A ranked series of nanobody variants against an NtrC family response regulator

The starting design is a 117-residue nanobody modelled against a DNA-binding NtrC family response regulator from Alphaproteobacteria, where it lies across a helix, the neighbouring strands and the C-terminal stretch of the target chain. All structures and binding effects described here are computed predictions, and none is a measurement.

Target sequence, possibly one domain of the protein: MVDAPLHGCRVLVIEDEFLLADELADALRDAGAMVLGPVGTVQHAIDLIRAEARIDCAVVDVNLGGEMVFPAAELLQTRGIPFFFTTGYDASALPPSFRTVLRCEKPVDLRRLQQAISAMHSDRPEGGTVMRVPTPNR

Starting nanobody sequence: QLQLVESGGGLVQAGGSMRLSCAASGFADIFLMGWHRQAPGKQRELVAKIMATFIRYDDSVKGRFTISRDNTKNTVYLQMNSLKVEDTAVYYCAASAFGPSEVETYWGQGTQVTVSS

Numbering is sequential along each chain and follows no antibody scheme. The nanobody's Phe31 and Leu32 in CDR1, with Phe98 and Val103 in CDR3, cover a largely nonpolar surface around target Leu102, Ala116 and Ala119. CDR2 meets target Pro82 and the segment from Ala119 to Asp123. The end of CDR3 pairs backbone to backbone with the target's tail, and framework residues gather around target Pro125.

Bearing the F31V mutation in CDR1, the nanobody is predicted to bind the target less strongly than the starting design. Phe31 rests against target Leu102, Ala116 and Ala119, and valine is probably too short to span that surface. The mutant cannot be placed reliably on the target, so this explanation depends on the original contacts alone.

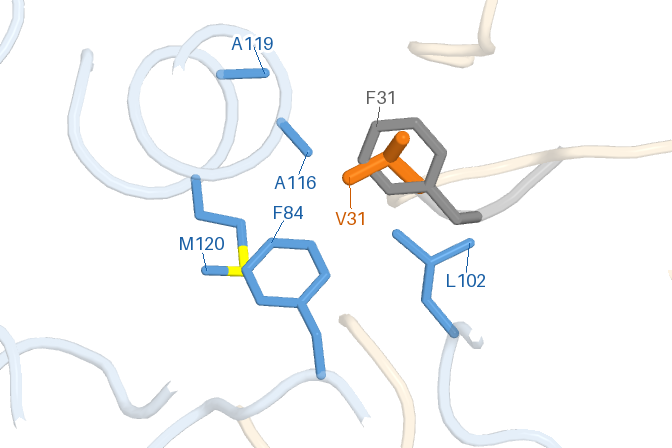
F31V near target Leu102, Ala116 and Ala119, with the old side chain in gray, the new one in orange and target residues in blue. Throughout, dashed lines are the polar contacts of just the one model drawn; the description keeps to bonds found in a majority of the models.

All told, the L32V mutant is expected to bind more weakly. Leu32 of CDR1 lies against Ala119 in the target helix, and with valine there is no dependable model of the complex. Both side chains are hydrophobic, which suggests that length or shape also matters here. The starting design stays in place.

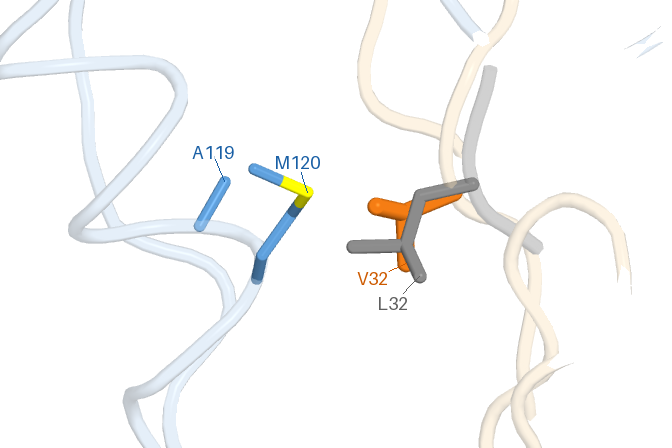
L32V beside target Ala119 and Met120.

For E102R in CDR3, the computed verdict is a large loss. Glu102 forms a salt bridge with target Arg111 and a hydrogen bond with target Thr129. The mutant's position is uncertain, but reversing the charge beside target Arg111 and Arg112 would plausibly turn attraction into repulsion. The mutation is dropped.

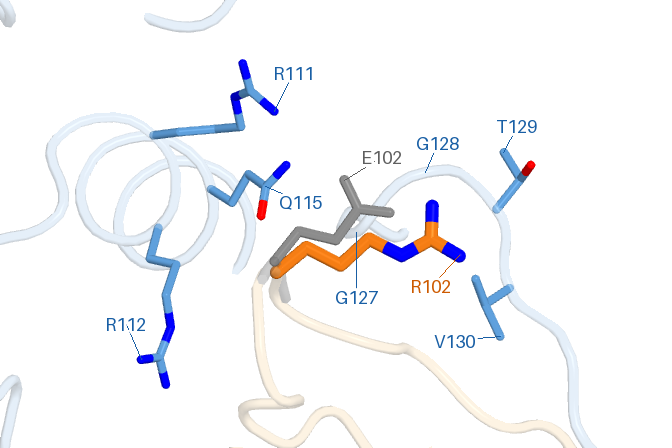
E102R with target Arg111, Arg112, Gln115 and Thr129.

Relative to the best design so far, still the starting one, the combination of L32D, E104D and Y106R is predicted to strongly disfavor complex formation. Before the change, Leu32 contacts target Ala119, while Glu104 and Tyr106 of CDR3 lie against target Met131. Putting new charges on these nonpolar contacts is likely to be costly. However, the mutant has no reliable placement, and the loss cannot be assigned to any one mutation. None is kept.

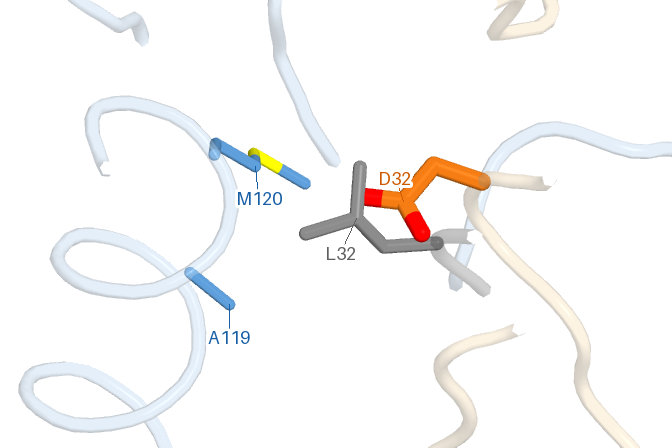
L32D beside target Ala119 and Met120.

The next mutation is F54W in CDR2, which is predicted to help binding. Phe54 leans on target Pro82. Trp54 keeps that contact, reaches target Met120 and forms a hydrogen bond to the backbone of target Gly80. The indole offers a broader ring and an NH donor that phenylalanine lacks, which may explain the gain. In the framework, Gln109 picks up target Pro136 while His36 leaves target Pro125. This mutant becomes the best design so far.

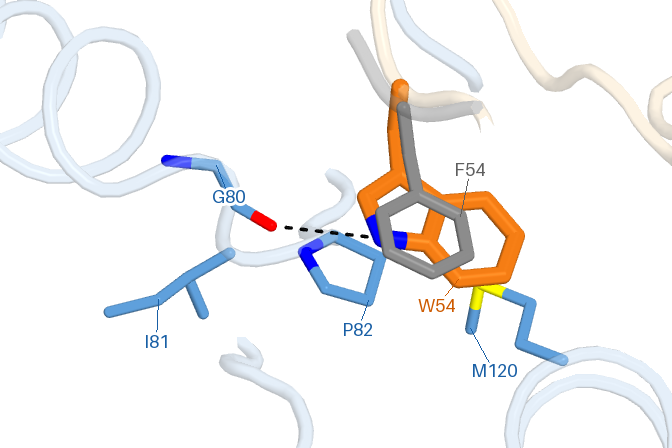
F54W with target Gly80, Pro82 and Met120.

In terms of predicted binding, M51V in CDR2 is neither a gain nor a loss. Met51 touches target Pro82 and Met120, whereas the shorter valine retains only Met120. Elsewhere, the nanobody's Arg56 gains a hydrogen bond to the backbone of target His121, the backbone of its Ser101 bonds to target Arg111, and its Gln109 loses target Pro136. These changes may offset one another, and methionine is retained.

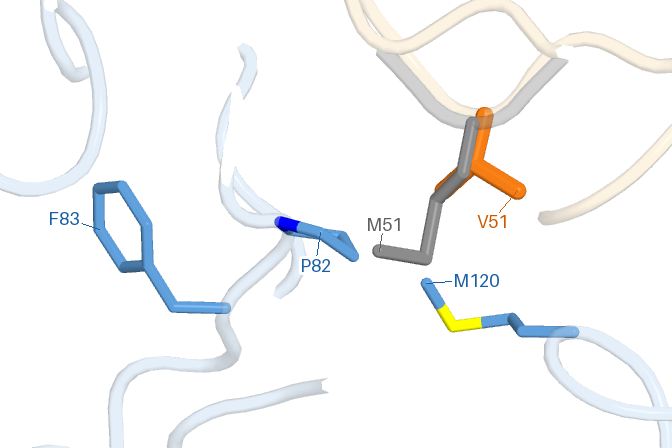
M51V with target Pro82, Phe83 and Met120.

Carrying P100A in CDR3, the nanobody is expected to bind with about the same strength. Proline and alanine both merely graze target Arg112, so the proline ring appears to contribute little to the interface. The bond from the nanobody's Arg56 to the backbone of target His121 appears here too, without a clear benefit. The mutation is not carried forward.

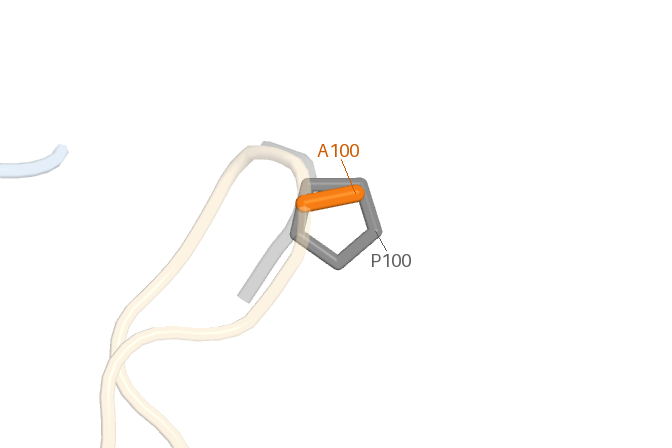
P100A, with no target residue near enough to be drawn.

Overall, the R56Y mutant is modelled as binding more weakly. Arg56 of CDR2 forms a salt bridge with target Asp123, which a neutral tyrosine cannot replace, and Tyr56 only brushes target Pro125. The nanobody also shifts: Lys49 loses its hydrogen bond to the backbone of target Ala119, and Trp107 and Gln109 come away from target Pro125 and Pro136, respectively. The charge pair may therefore help to orient the whole binder. Arginine stays.

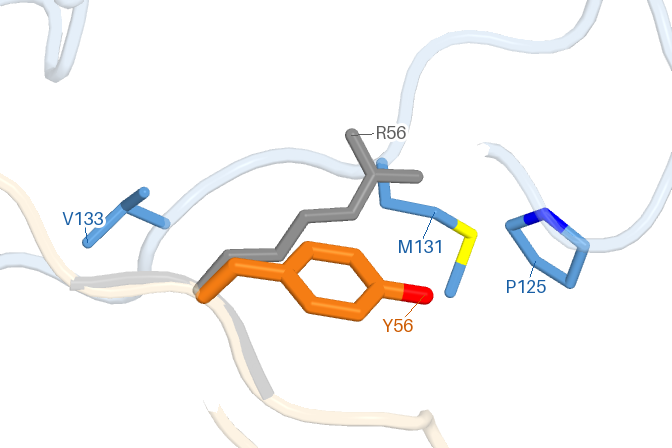
R56Y near target Pro125, Met131 and Val133, with the earlier binder superimposed on the new pose.

For F98M in CDR3, the predicted verdict is a gain. Phe98 sits against target Leu102, Arg112 and Ala116, and Met98 keeps Leu102 and Arg112 but gives up Ala116. The local contacts alone do not explain the improvement. Framework His36 and Arg44 now meet target Pro125, so the flexible methionine may let the nanobody settle more favorably. F98M joins F54W in the best design so far.

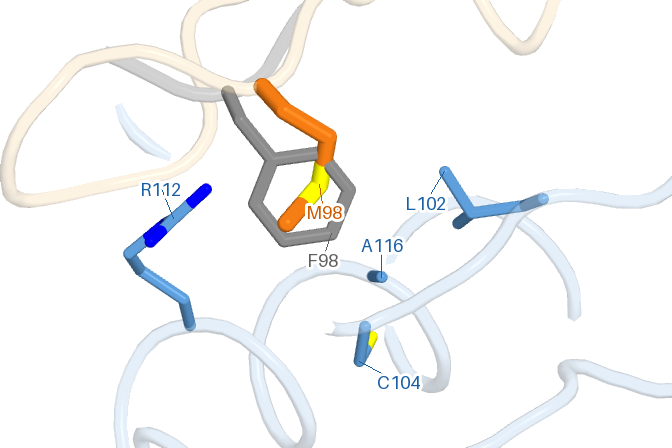
F98M among target Leu102, Cys104, Arg112 and Ala116.

Relative to that design, I55T, S101I and T105K together are computed to favor complex formation. Position 55 in CDR2 makes no lasting contact with the target as either residue. In CDR3, Ser101 skims target Asp109, Arg111 and Arg112, and Ile101 remains only marginally in touch with Asp109 and Arg112. Thr105 pairs through its backbone with target Thr129 and Met131, whereas Lys105 forms a hydrogen bond to the backbone of target Pro125. The nanobody's Lys49 also gains a salt bridge with target Asp123. A better polar fit to this target loop could account for the result, although no single mutation can be credited. All three are carried forward.

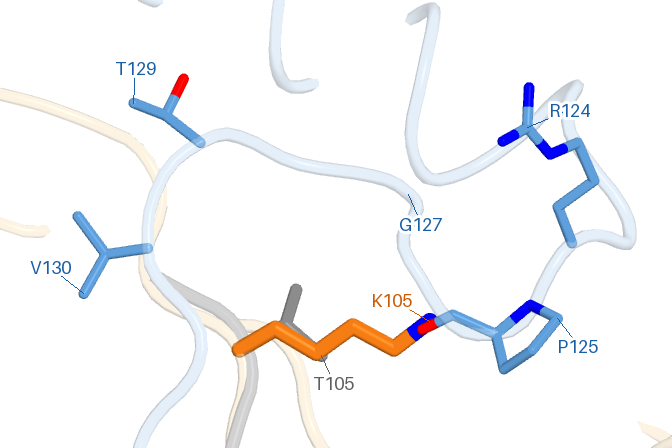
T105K with target Arg124, Pro125, Gly127 and Thr129.

Next comes W54Y, which is predicted to hurt binding. Tyr54 preserves the contact with target Pro82 but loses the hydrogen bond that Trp54 makes to the backbone of target Gly80. Nearby, the nanobody's Ala52 leaves target Thr100, and its Arg56 loses the bond to target His121 while gaining packing against target Asp123. As with phenylalanine, an aromatic ring alone seems to fall short of an indole with its suitably placed donor. Tryptophan is kept.

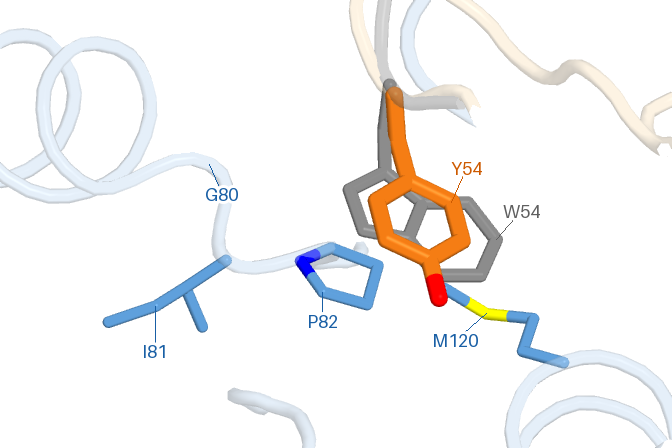
W54Y with target Gly80, Pro82 and Met120.

In terms of modelled binding, R56Y on this later background is a large step backward. Arg56 holds both the side chain of target Asp123 and the backbone of target His121, while Tyr56 finds no stable partner. The nanobody again moves, separating its His36 and Lys105 from target Pro125 and breaking the salt bridge between its Lys49 and target Asp123. The penalty may be greater than before because a more developed polar network now depends on the arginine. The mutation is rejected.

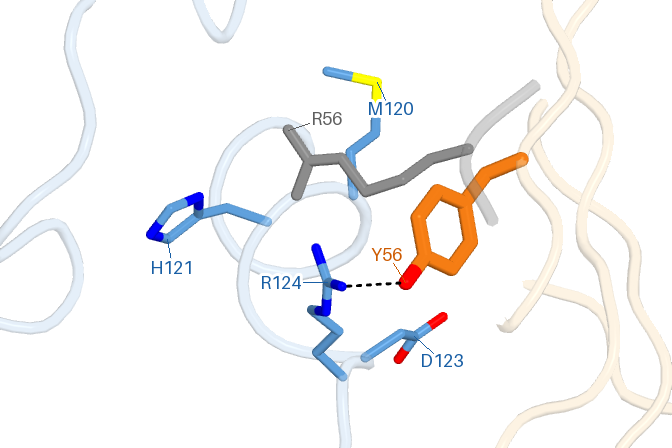
R56Y with target Met120, His121, Asp123 and Arg124.

With the M51L mutation, the nanobody is predicted to bind less strongly. In the best design so far, Met51 spans target Pro82, Phe84 and Met120, but Leu51 reaches only Pro82. Leucine is similar in size and also hydrophobic, so its shorter, branched shape is the likely difficulty. Methionine remains.

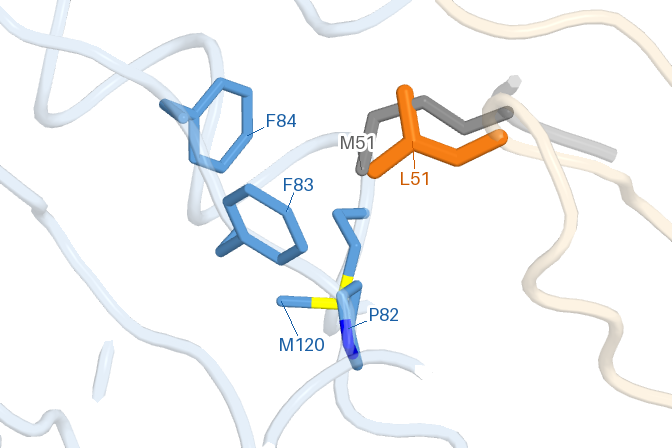
M51L among target Pro82, Phe84 and Met120.

All told, the M51V mutant of the same design is expected to bind more weakly. Val51 keeps target Met120 but loses Pro82 and Phe84. The nanobody's Phe31 gains contact with target Met120, while its His36, Ala52 and Arg56 lose their links to target Pro125, Thr100 and His121, respectively. This mutation was neutral earlier, when Met51 did not reach Phe84, so shortening the side chain may now cost more. It is again set aside.

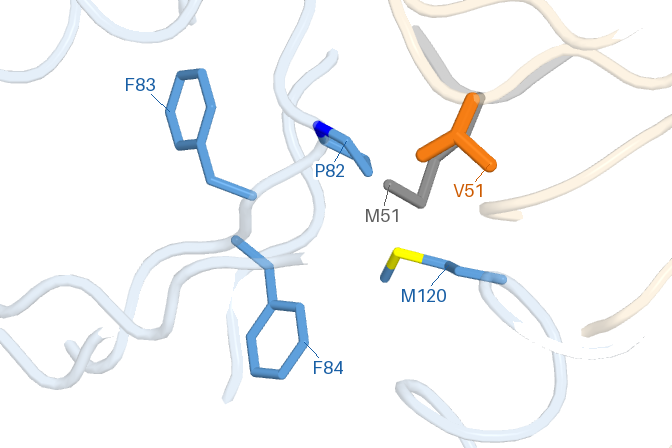
M51V among target Pro82, Phe84 and Met120.

For E102Y, the computed verdict is a loss. Tyr102 lies against target Val130, giving up the glutamate's salt bridge with target Arg111 and its contact with target Thr129. The nanobody's Ala52 also leaves target Thr100. Together with the larger loss for E102R on the starting design, this suggests that negative charge is what suits the position. Glutamate is retained.

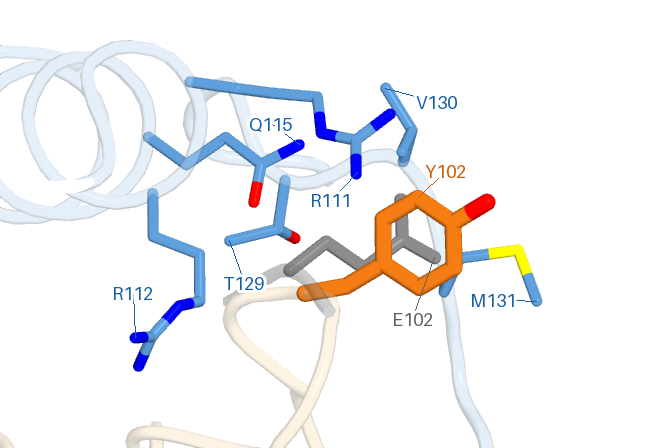
E102Y with target Arg111, Thr129 and Val130.

The best design overall carries F54W, I55T, F98M, S101I and T105K. Its predicted binding is far better than that of the starting design, and its interface is modelled with confidence.

Final nanobody sequence: QLQLVESGGGLVQAGGSMRLSCAASGFADIFLMGWHRQAPGKQRELVAKIMATWTRYDDSVKGRFTISRDNTKNTVYLQMNSLKVEDTAVYYCAASAMGPIEVEKYWGQGTQVTVSS

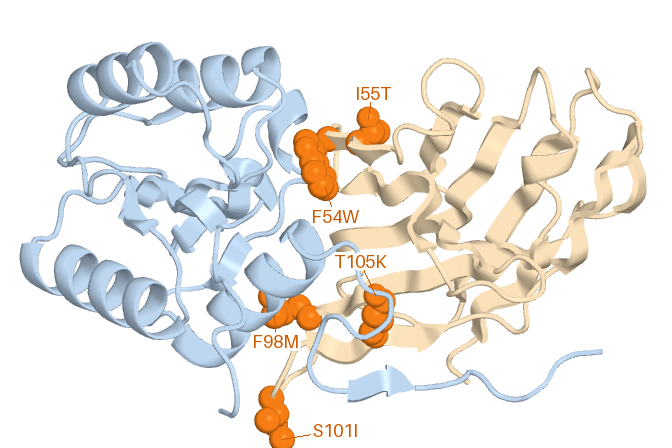
The whole final complex, with the target in pale blue, the nanobody in pale orange and the side chains that differ from the start as orange spheres.

Against this target, the predictions favor well-fitted hydrophobic side chains flanked by complementary charges. On the binder, Phe31 and Leu32 cover the surface around target Leu102, Ala116 and Ala119, with methionine preferred to phenylalanine at position 98. The unbranched Met51 reaches target Pro82, Phe84 and Met120, and Trp54 combines a ring against target Pro82 with a donor for target Gly80. Positive Lys49 and Arg56 suit target Asp123 and the adjacent backbone, while negative Glu102 suits target Arg111. Thr55, Ile101 and Lys105 are favored as a set, and position 100 tolerates alanine. The predictions argue against valine at binder positions 31 and 32, branched replacements for Met51, smaller rings at 54, and removing the charge at 56 or removing or reversing it at 102.